An arginine sits on a strand of the target, a plant leucine-rich repeat protein from Pentapetalae, in a site that mixes charged side chains with aromatic rings. A 92-residue minibinder is modelled against this surface through its fourth and fifth helices. Every structure and outcome described here is computed, and none is measured.

Target sequence: MTTSLALSSLALIAFWASLAAGNADGDALTALKQSLSDPDHALDSWDPNLVNPCTWFHITCNSNNRVVRLDLAGLNLGGVLVPQLGNLDTLQYLELFKNNIQGSIPAELGNLKSLLSFDLYNNNISGTIPPALGNLKQLLFLRLNENPLLSGAVPPEILSLPNLRQLDVSSTGVAGAPPAPAAFR

Starting binder: MSAEELYSEENARRLVQDLEALQELVEEARERLEEEGEDAIIPLYDFVNMLFEVASKEVEDLEEYQEAKEAAFELSILADAAFQEAIAEEAE

A model of the two together, with the target as the first chain:
């Protein structure tokens, strides 16, 4: 009896935990949608009433219905990023390039421990590169190029990332950044 | 066919409309990864991003989008596996 009831309770707890994790991903993405300007209605499929975001356009989930890709490239999006993006702890690909996104990079993106690819190039991002991105030990690509208002320096914590294959800060205000593709630098 | 020709935007537009051709690309990408190693990995990741960009902008039907997405995601899984092998070889 006690063992049988305990197993039933664990299964129910696991069911509710799985549902809550899917809702948490959807909540983070809904916060992003509310902060972004979306004149072309690219995010209209993002329905917070669904149990998880895995059928939304631009969203790819794993087999546990957790978000692994956010693909928002080239969608004429403006507005600003939100700290809640740091709650997408299974996210592997954050692809935001070729938009009009403004504001700073939230330091909370350093919480994305599974992140392999972070592309924010060709936007209007400002501020500095958060040192917290040095927590992303799995990161392969960090491409922040073509953000003219981005400033400061590349934090040393990022330069020492063990798996980093591409770091691009060209056409930014970051110290030592090369200009747009030209014959030199 | 070079990686530049295979992984072009023109080819991405064709492939998001043609799931069978996209599945054939998965096998060609597997062969390139086996033959060229790490030199094939970065171009494949970039092409996956292009496939998702094109699908997001040009595929209007949600079911067709999901099919294109699943096939494109398979390519990123192949790239991840190849990259993990490259990291392991570097550690030796």
């Amino acid at each position: 009896m006690t063992t049988s009831l305990a197993l039933s309770s664990l299964a129910l707890i696991a069911f509710w935990a799985s549902l809550a994790a899917g809702n948490a991903d959807g909540d983070a993405l809904t916060a992003l949608k509310q902060s972004l300007s979306d004149p072309d209605h690219a995010l209209d499929s993002w329905d917070p009433n669904l149990v998880n975001p895995c059928t939304w356009f631009h969203i790819t989930c794993n087999s546990n219905n957790r978000v692994v890709r956010l693909d928002l490239a080239g969608l004429n999006l403006g507005g600003v990023l939100v700290p809640q993006l740091g709650n997408l702890d299974t996210l592997q690909y954050l692809e935001l390039f070729k938009n009009n996104i403004q504001g700073s990079i939230p330091a909370e993106l350093g919480n994305l421990k599974s992140l392999l690819s972070f592309d924010l190039y060709n936007n209007n991002i400002s501020g500095t590169i958060p040192p917290a991105l040095g927590n992303l030990k799995q990161l392969l690509f960090l491409r922040l190029n073509e953000n003219p208002l981005l400033s400061g320096a590349v934090p040393p914590e990022i330069l020492s990332l063990p798996n980093l294959r591409q770091l691009d800060v060209s056409s930014t205000g970051v110290a030592g950044a090369p200009p747009a593709p030209a014959a030199f630098r | 066919m070079s990686a530049e020709e295979l992984y072009s935007e023109e080819n991405a537009r064709r492939l998001v409309q043609d799931l069978e051709a996209l599945q054939e690309l998965v096998e060609e990408a597997r062969e390139r990864l086996e033959e060229e190693g790490e030199d094939a990995i970065i171009p494949l990741y970039d092409f996956v991003n292009m496939l998702f960009e094109v699908a997001s902008k040009e595929v209007e039907d949600l079911e067709e989008y999901q099919e294109a997405k699943e096939a494109a995601f398979e390519l990123s899984i192949l790239a991840d596996a190849a990259f993990q092998e490259a990291i392991a070889e570097e550690a030796e």

Round 1 tests Glu53→Met + Phe83→Trp + Glu90→Asp. The glutamates form salt bridges with target Lys98 and Arg165, respectively, while Phe83 rests against target Leu140, Asn163 and Arg165. With these mutations applied, predicted binding is greatly reduced. The variant cannot be placed reliably, so its contacts are unknown. Lost charge pairing or an oversized ring could be responsible, and the starting binder remains the working design.

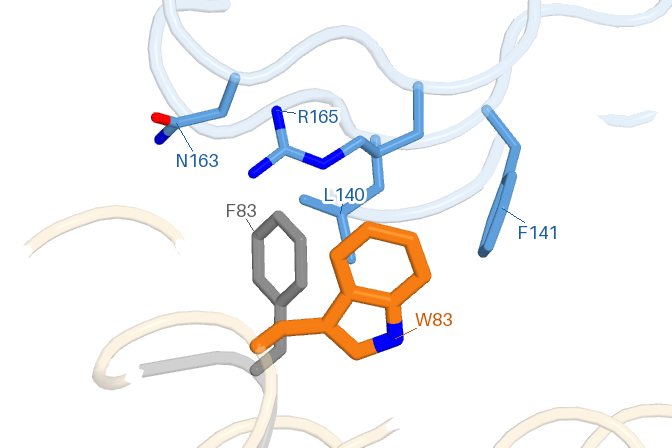
Phe83→Trp is overlaid on the earlier pose, with the old side chain gray, the new one orange, and target Leu140, Phe141, Asn163 and Arg165 blue. These views use one predicted model apiece and draw its polar contacts as dashes; the text goes by what most predictions agree on, which may be fewer bonds.

Round 2 tests Glu60→Thr + Ala86→Val. Glu60, in a binder loop, grazes target Phe57, and Ala86 on helix 5 has no steady partner. The computed binding call is an improvement, and both mutations enter the working design. Thr60 still grazes Phe57, Val86 brushes target Arg165, and binder Phe83 leaves target Asn163. These small shifts do not explain the gain.

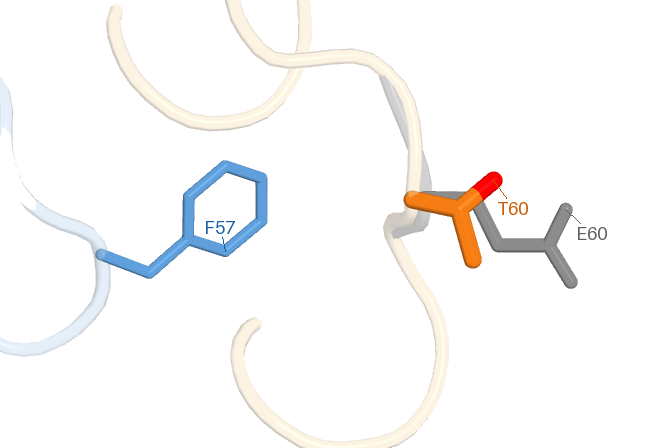
Glu60→Thr is shown beside target Phe57.

Round 3 tests Gln23→Glu + Phe73→His + Phe83→Met. Gln23 lies off the interface on helix 3. On helix 5, Phe73 covers target Thr60, Val68 and the strand arginine, Arg69, while Phe83 meets target Leu140 and Arg165. The predicted verdict is improved binding, and all three are kept. Glu23 stays out of contact, His73 retains Thr60 and Arg69, and Met83 keeps its predecessor's partners. Flexible methionine may fit them better than a ring, although its contribution is not isolated.

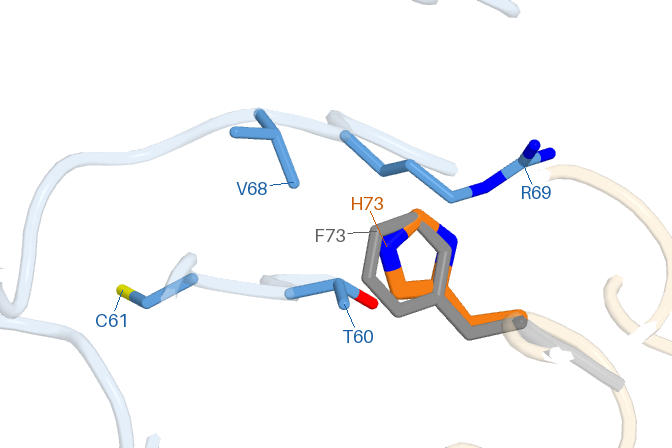
Phe73→His appears with target Thr60, Val68 and Arg69.

Round 4 tests Leu62→Pro + Ala68→Val + Ala71→Ile, all on helix 5. Only Leu62 touches the target, at Phe57. With these applied, modelled binding is enhanced, and the set joins the working design. Pro62 still lies against Phe57, and the other two gain no target contact. Proline's rigidity or fuller packing within the binder may steady the helix.

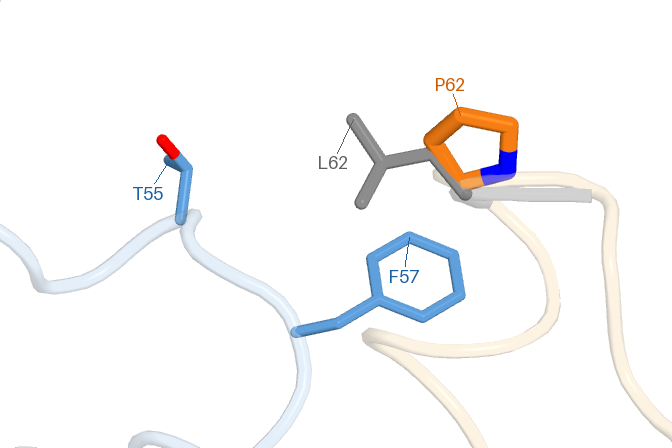
Leu62→Pro is drawn near target Thr55 and Phe57.

Round 5 tests Tyr45→Asn + Val48→Ala + Ser56→Arg on helix 4. Tyr45 nestles among target Tyr93, Leu140 and Phe141, Val48 skims target Arg69, and Ser56 hydrogen-bonds to target His58. The call is much weaker predicted binding, so the set is discarded. Asn45 keeps Phe141 and bonds to target Arg143, but abandons Tyr93 and Leu140, while binder Asn49 loses target Glu95. These losses plausibly outweigh Arg56's new contacts, including a salt bridge to target Asp71.

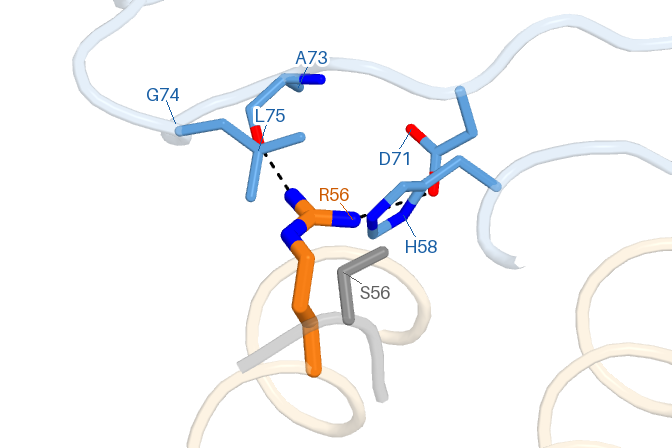
Ser56→Arg is shown among target His58, Asp71, Ala73 and Leu75.

Round 6 tests Val48→Ile + Val59→Ala + Met83→Phe. The valines lightly touch target Arg69 and Phe57, respectively, and Met83 contacts target Leu140 and Arg165. The computed verdict is worse binding, and nothing is kept. The replacements have the same partners, but binder His73 loses target Val68 and Arg69, both of which it touches in the working design. Together with round 3, this suggests a preference for methionine at position 83.

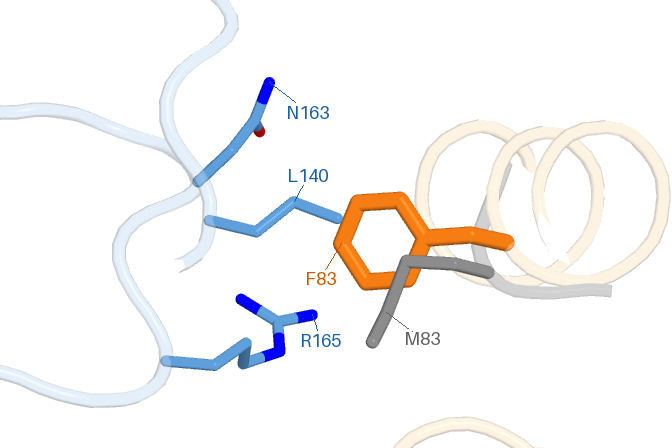
Met83→Phe appears beside target Leu140, Asn163 and Arg165.

Round 7 tests Glu38→Gln + Tyr45→Phe + Lys69→Gln. Glu38 grazes target Arg165, Tyr45 occupies its hydrophobic patch, and Lys69 lies on target Thr60 while bonding to the target backbone at Cys54 and Ile59. With these applied, expected binding is roughly maintained, and the working design stands. Gln38 loses contact, and Gln69 trades the Cys54 bond for one to Thr60. Phe45 covers the whole patch, suggesting that the ring matters more than the hydroxyl.

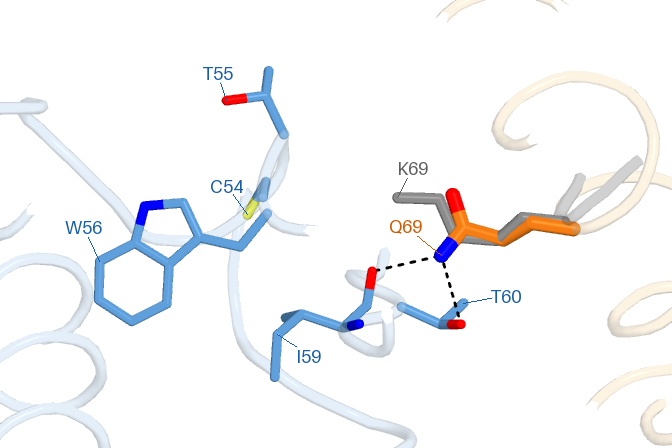
Lys69→Gln is drawn with target Cys54, Ile59 and Thr60.

Round 8 tests Phe52→Asp + Tyr65→Met + Glu90→Tyr. Phe52 lies across target Arg69 and Asp71, Tyr65 meets target Phe57 and the His58 backbone, and Glu90 pairs with target Arg165. The modelled binding call is far weaker, and the set is dropped. No dependable pose emerges. One possible cause is that Asp52 replaces a broad hydrophobic surface with a charge that repels target Asp71.

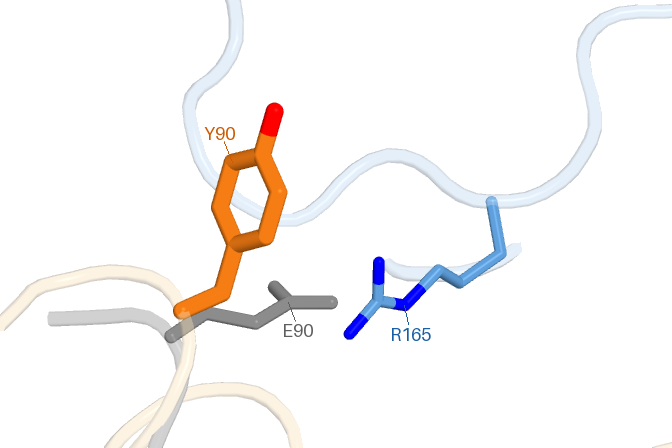
Glu90→Tyr is overlaid on the earlier pose beside target Arg165.

Round 9 tests Ser56→Asn + Lys57→Tyr. Ser56 bonds to target His58, and Lys57 to the backbone of target Gly74. The verdict is essentially steady predicted binding, so neither is adopted. Asn56 keeps His58, reaches target Leu75, and bonds to the target backbone at Asp71 and Ala73, whereas Tyr57 finds no lasting partner. Gains and losses may cancel, or both may be minor.

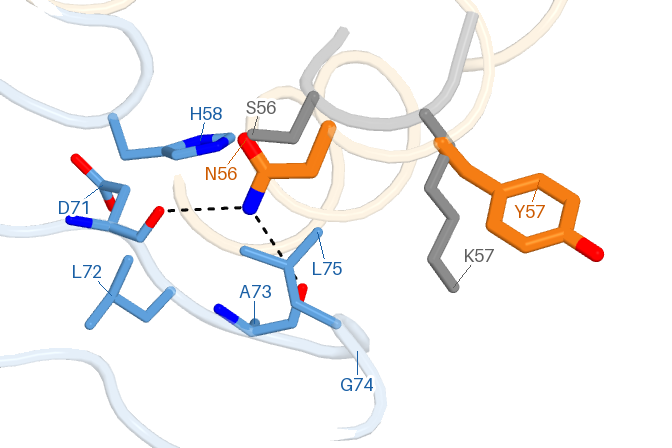
Ser56→Asn + Lys57→Tyr appears with target His58, Asp71, Ala73, Gly74 and Leu75.

Round 10 tests Tyr45→Leu + Val59→Tyr + Tyr65→Phe. Tyr45 spans target Tyr93, Leu140 and Phe141. Val59 and Tyr65 adjoin target Phe57, with Tyr65 also bonding to the target backbone at His58. With these applied, predicted binding is reduced, and the set is declined. Tyr59 engages Phe57 more fully, but Leu45 holds only Phe141 and Phe65 loses the backbone bond. Poorer coverage and lost hydrogen bonds, including those from binder Ser56 and Gln66, probably contribute.

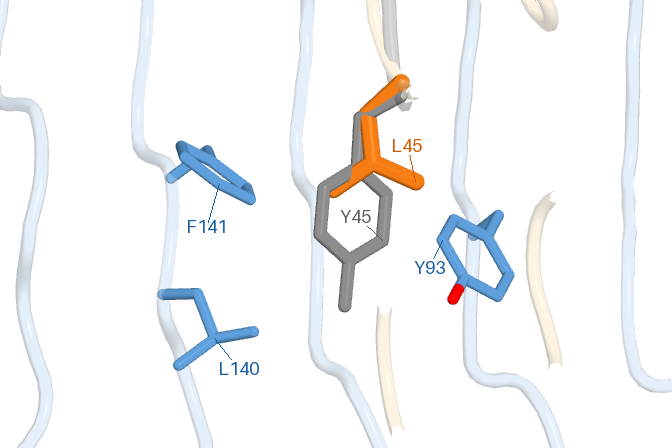
Tyr45→Leu is shown with target Tyr93, Leu140 and Phe141.

Round 11 tests Leu19→Ile + His73→Tyr + Ser76→Asn. Leu19 is off the interface, His73 touches target Thr60, Val68 and Arg69, and Ser76 bonds to Arg69 while resting on target Tyr93. The computed binding call is about unchanged, leaving the working design in place. Ile19 makes no contact, Tyr73 gives up Arg69, and Asn76 adds a hydrogen bond to Tyr93, perhaps an even exchange.

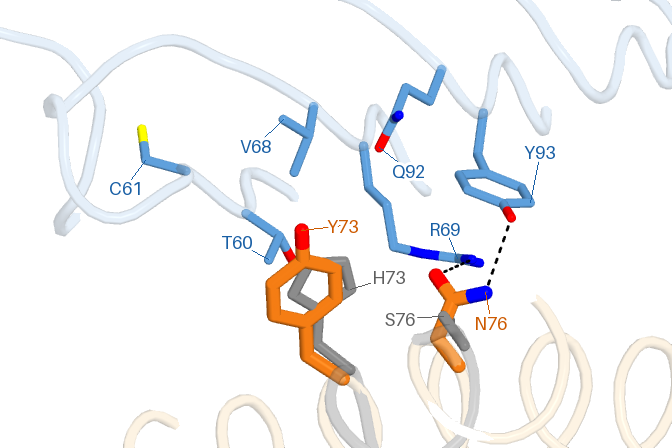
His73→Tyr + Ser76→Asn is drawn near target Thr60, Val68, Arg69 and Tyr93.

Round 12 tests Val48→Leu + Phe52→Ala + Glu90→Asp. Val48 brushes target Arg69, Phe52 covers it and target Asp71, and Glu90 pairs with target Arg165. The modelled verdict is worse binding, and the mutations are set aside. Leu48 and Asp90 preserve the old contacts, but Ala52 reaches only Asp71, and binder His73 loses target Val68 and Arg69. Removing the ring likely loosens packing in this area.

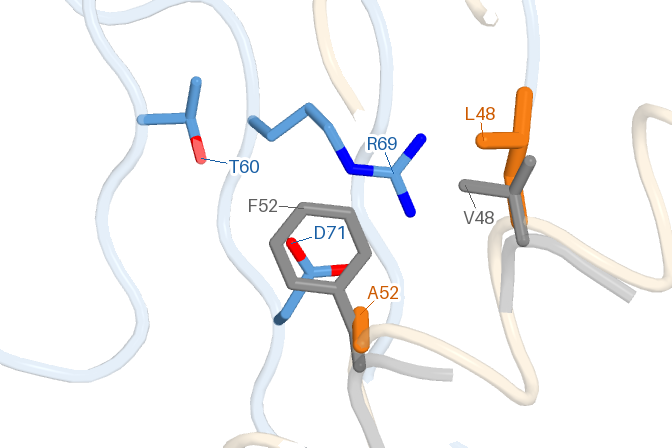
Phe52→Ala + Val48→Leu appears beside target Thr60, Arg69 and Asp71.

Round 13 tests Glu38→Gln + Ser56→Asn + Glu90→Tyr. Glu38 skims target Arg165, Glu90 forms a salt bridge with it, and Ser56 bonds to target His58. With these applied, computed binding is about maintained, and none is retained. Asn56 repeats its round 9 contacts, Gln38 disengages, and Tyr90 only grazes Arg165. The salt bridge therefore seems dispensable, unless Asn56 compensates for it.

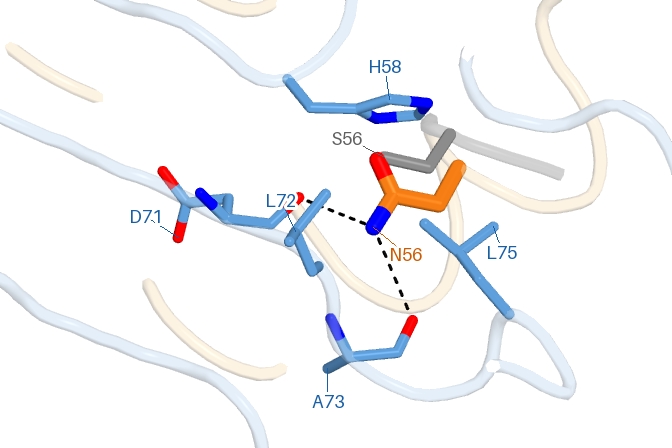
Ser56→Asn is shown among target His58, Asp71, Ala73 and Leu75.

Round 14 tests Phe52→Met + Pro62→Leu + His73→Tyr. Phe52 contacts target Arg69 and Asp71, Pro62 meets target Phe57, and His73 covers target Thr60, Val68 and Arg69. The predicted binding verdict is roughly steady, so the working design stays. Leu62 keeps Phe57, while Met52 and Tyr73 both lose Arg69. Since Ala52 also loses that contact, hydrophobic bulk at position 52 may matter more than touching the arginine.

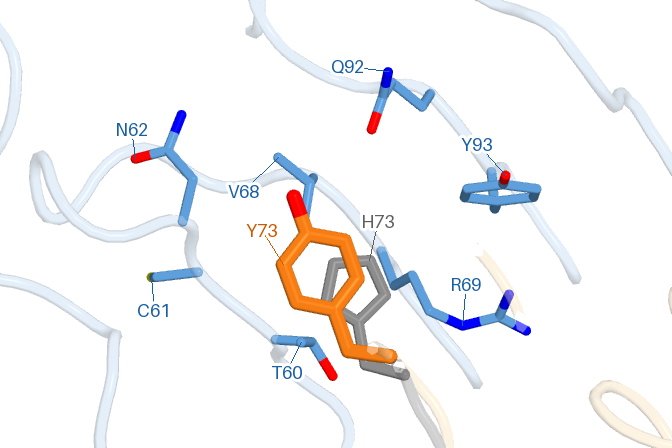
His73→Tyr is drawn with target Thr60, Val68, Arg69 and Tyr93.

Round 15 tests Phe52→Ser + Pro62→Trp + Glu90→Trp. Phe52 rests on target Arg69 and Asp71, Pro62 rests on target Phe57, and Glu90 pairs with target Arg165. The call is sharply weaker predicted binding, and the set is rejected. Trp62 adds target Thr55, Trp90 exchanges the salt bridge for contact with target Arg185, and Ser52 touches only Asp71. Binder His73 again loses target Val68 and Arg69, pointing to the small residue at 52, though the tryptophans may share responsibility.

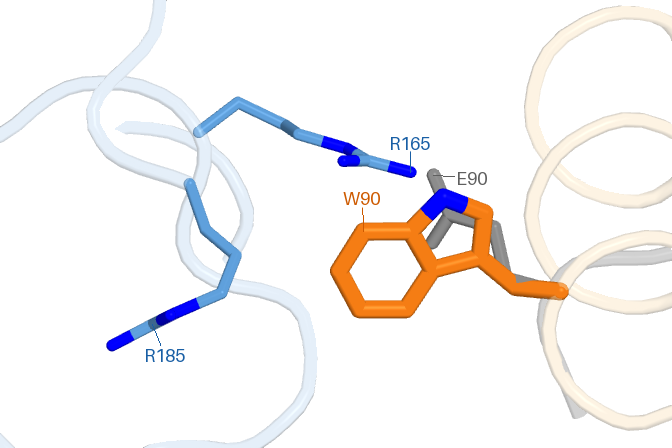
Glu90→Trp appears with target Arg165 and Arg185.

The best design overall is that of round 4, carrying Gln23→Glu + Glu60→Thr + Leu62→Pro + Ala68→Val + Ala71→Ile + Phe73→His + Phe83→Met + Ala86→Val. Its interface is modelled with confidence, and its predicted binding is far better than at the start.

Final binder: MSAEELYSEENARRLVQDLEALEELVEEARERLEEEGEDAIIPLYDFVNMLFEVASKEVTDPEEYQEVKEIAHELSILADAAMQEVIAEEAE

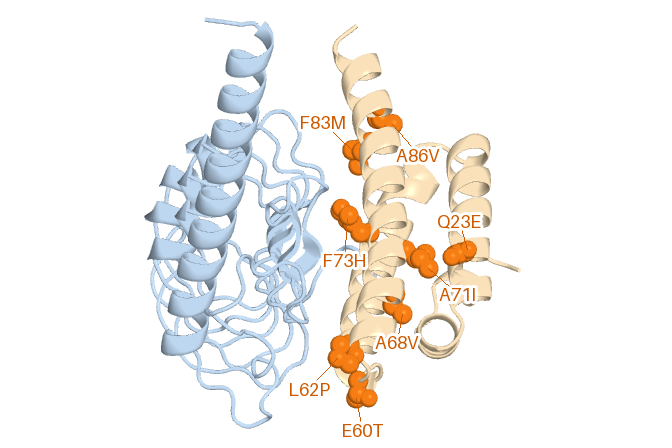
The final complex shows the target in pale blue and the binder in pale orange, with side chains that differ from the start as orange spheres.

Because every round combines mutations, preferences at single positions remain inferences. On binder helix 4, the predictions favor an aromatic ring at 45 against target Tyr93, Leu140 and Phe141, and a large hydrophobic residue, Phe or Met, at 52. The favored design surrounds these with polar contacts: Asp46 and Glu53 pair with target Arg143 and Lys98, and Asn49 bonds to target Arg69, Glu95 and Asp119, although positions 46 and 49 are never varied.

On helix 5, the predictions favor Pro or Leu at 62 and Tyr at 65 beside target Phe57, His or Tyr at 73 over target Thr60, and Met at 83 against target Leu140 and Arg165. They disfavor sets that remove the ring at 45, put a small or acidic residue at 52, or place a ring at 83. Extra hydrogen bonds from 56 or 76 bring no evident predicted gain, so preserving the hydrophobic fit appears to count for more.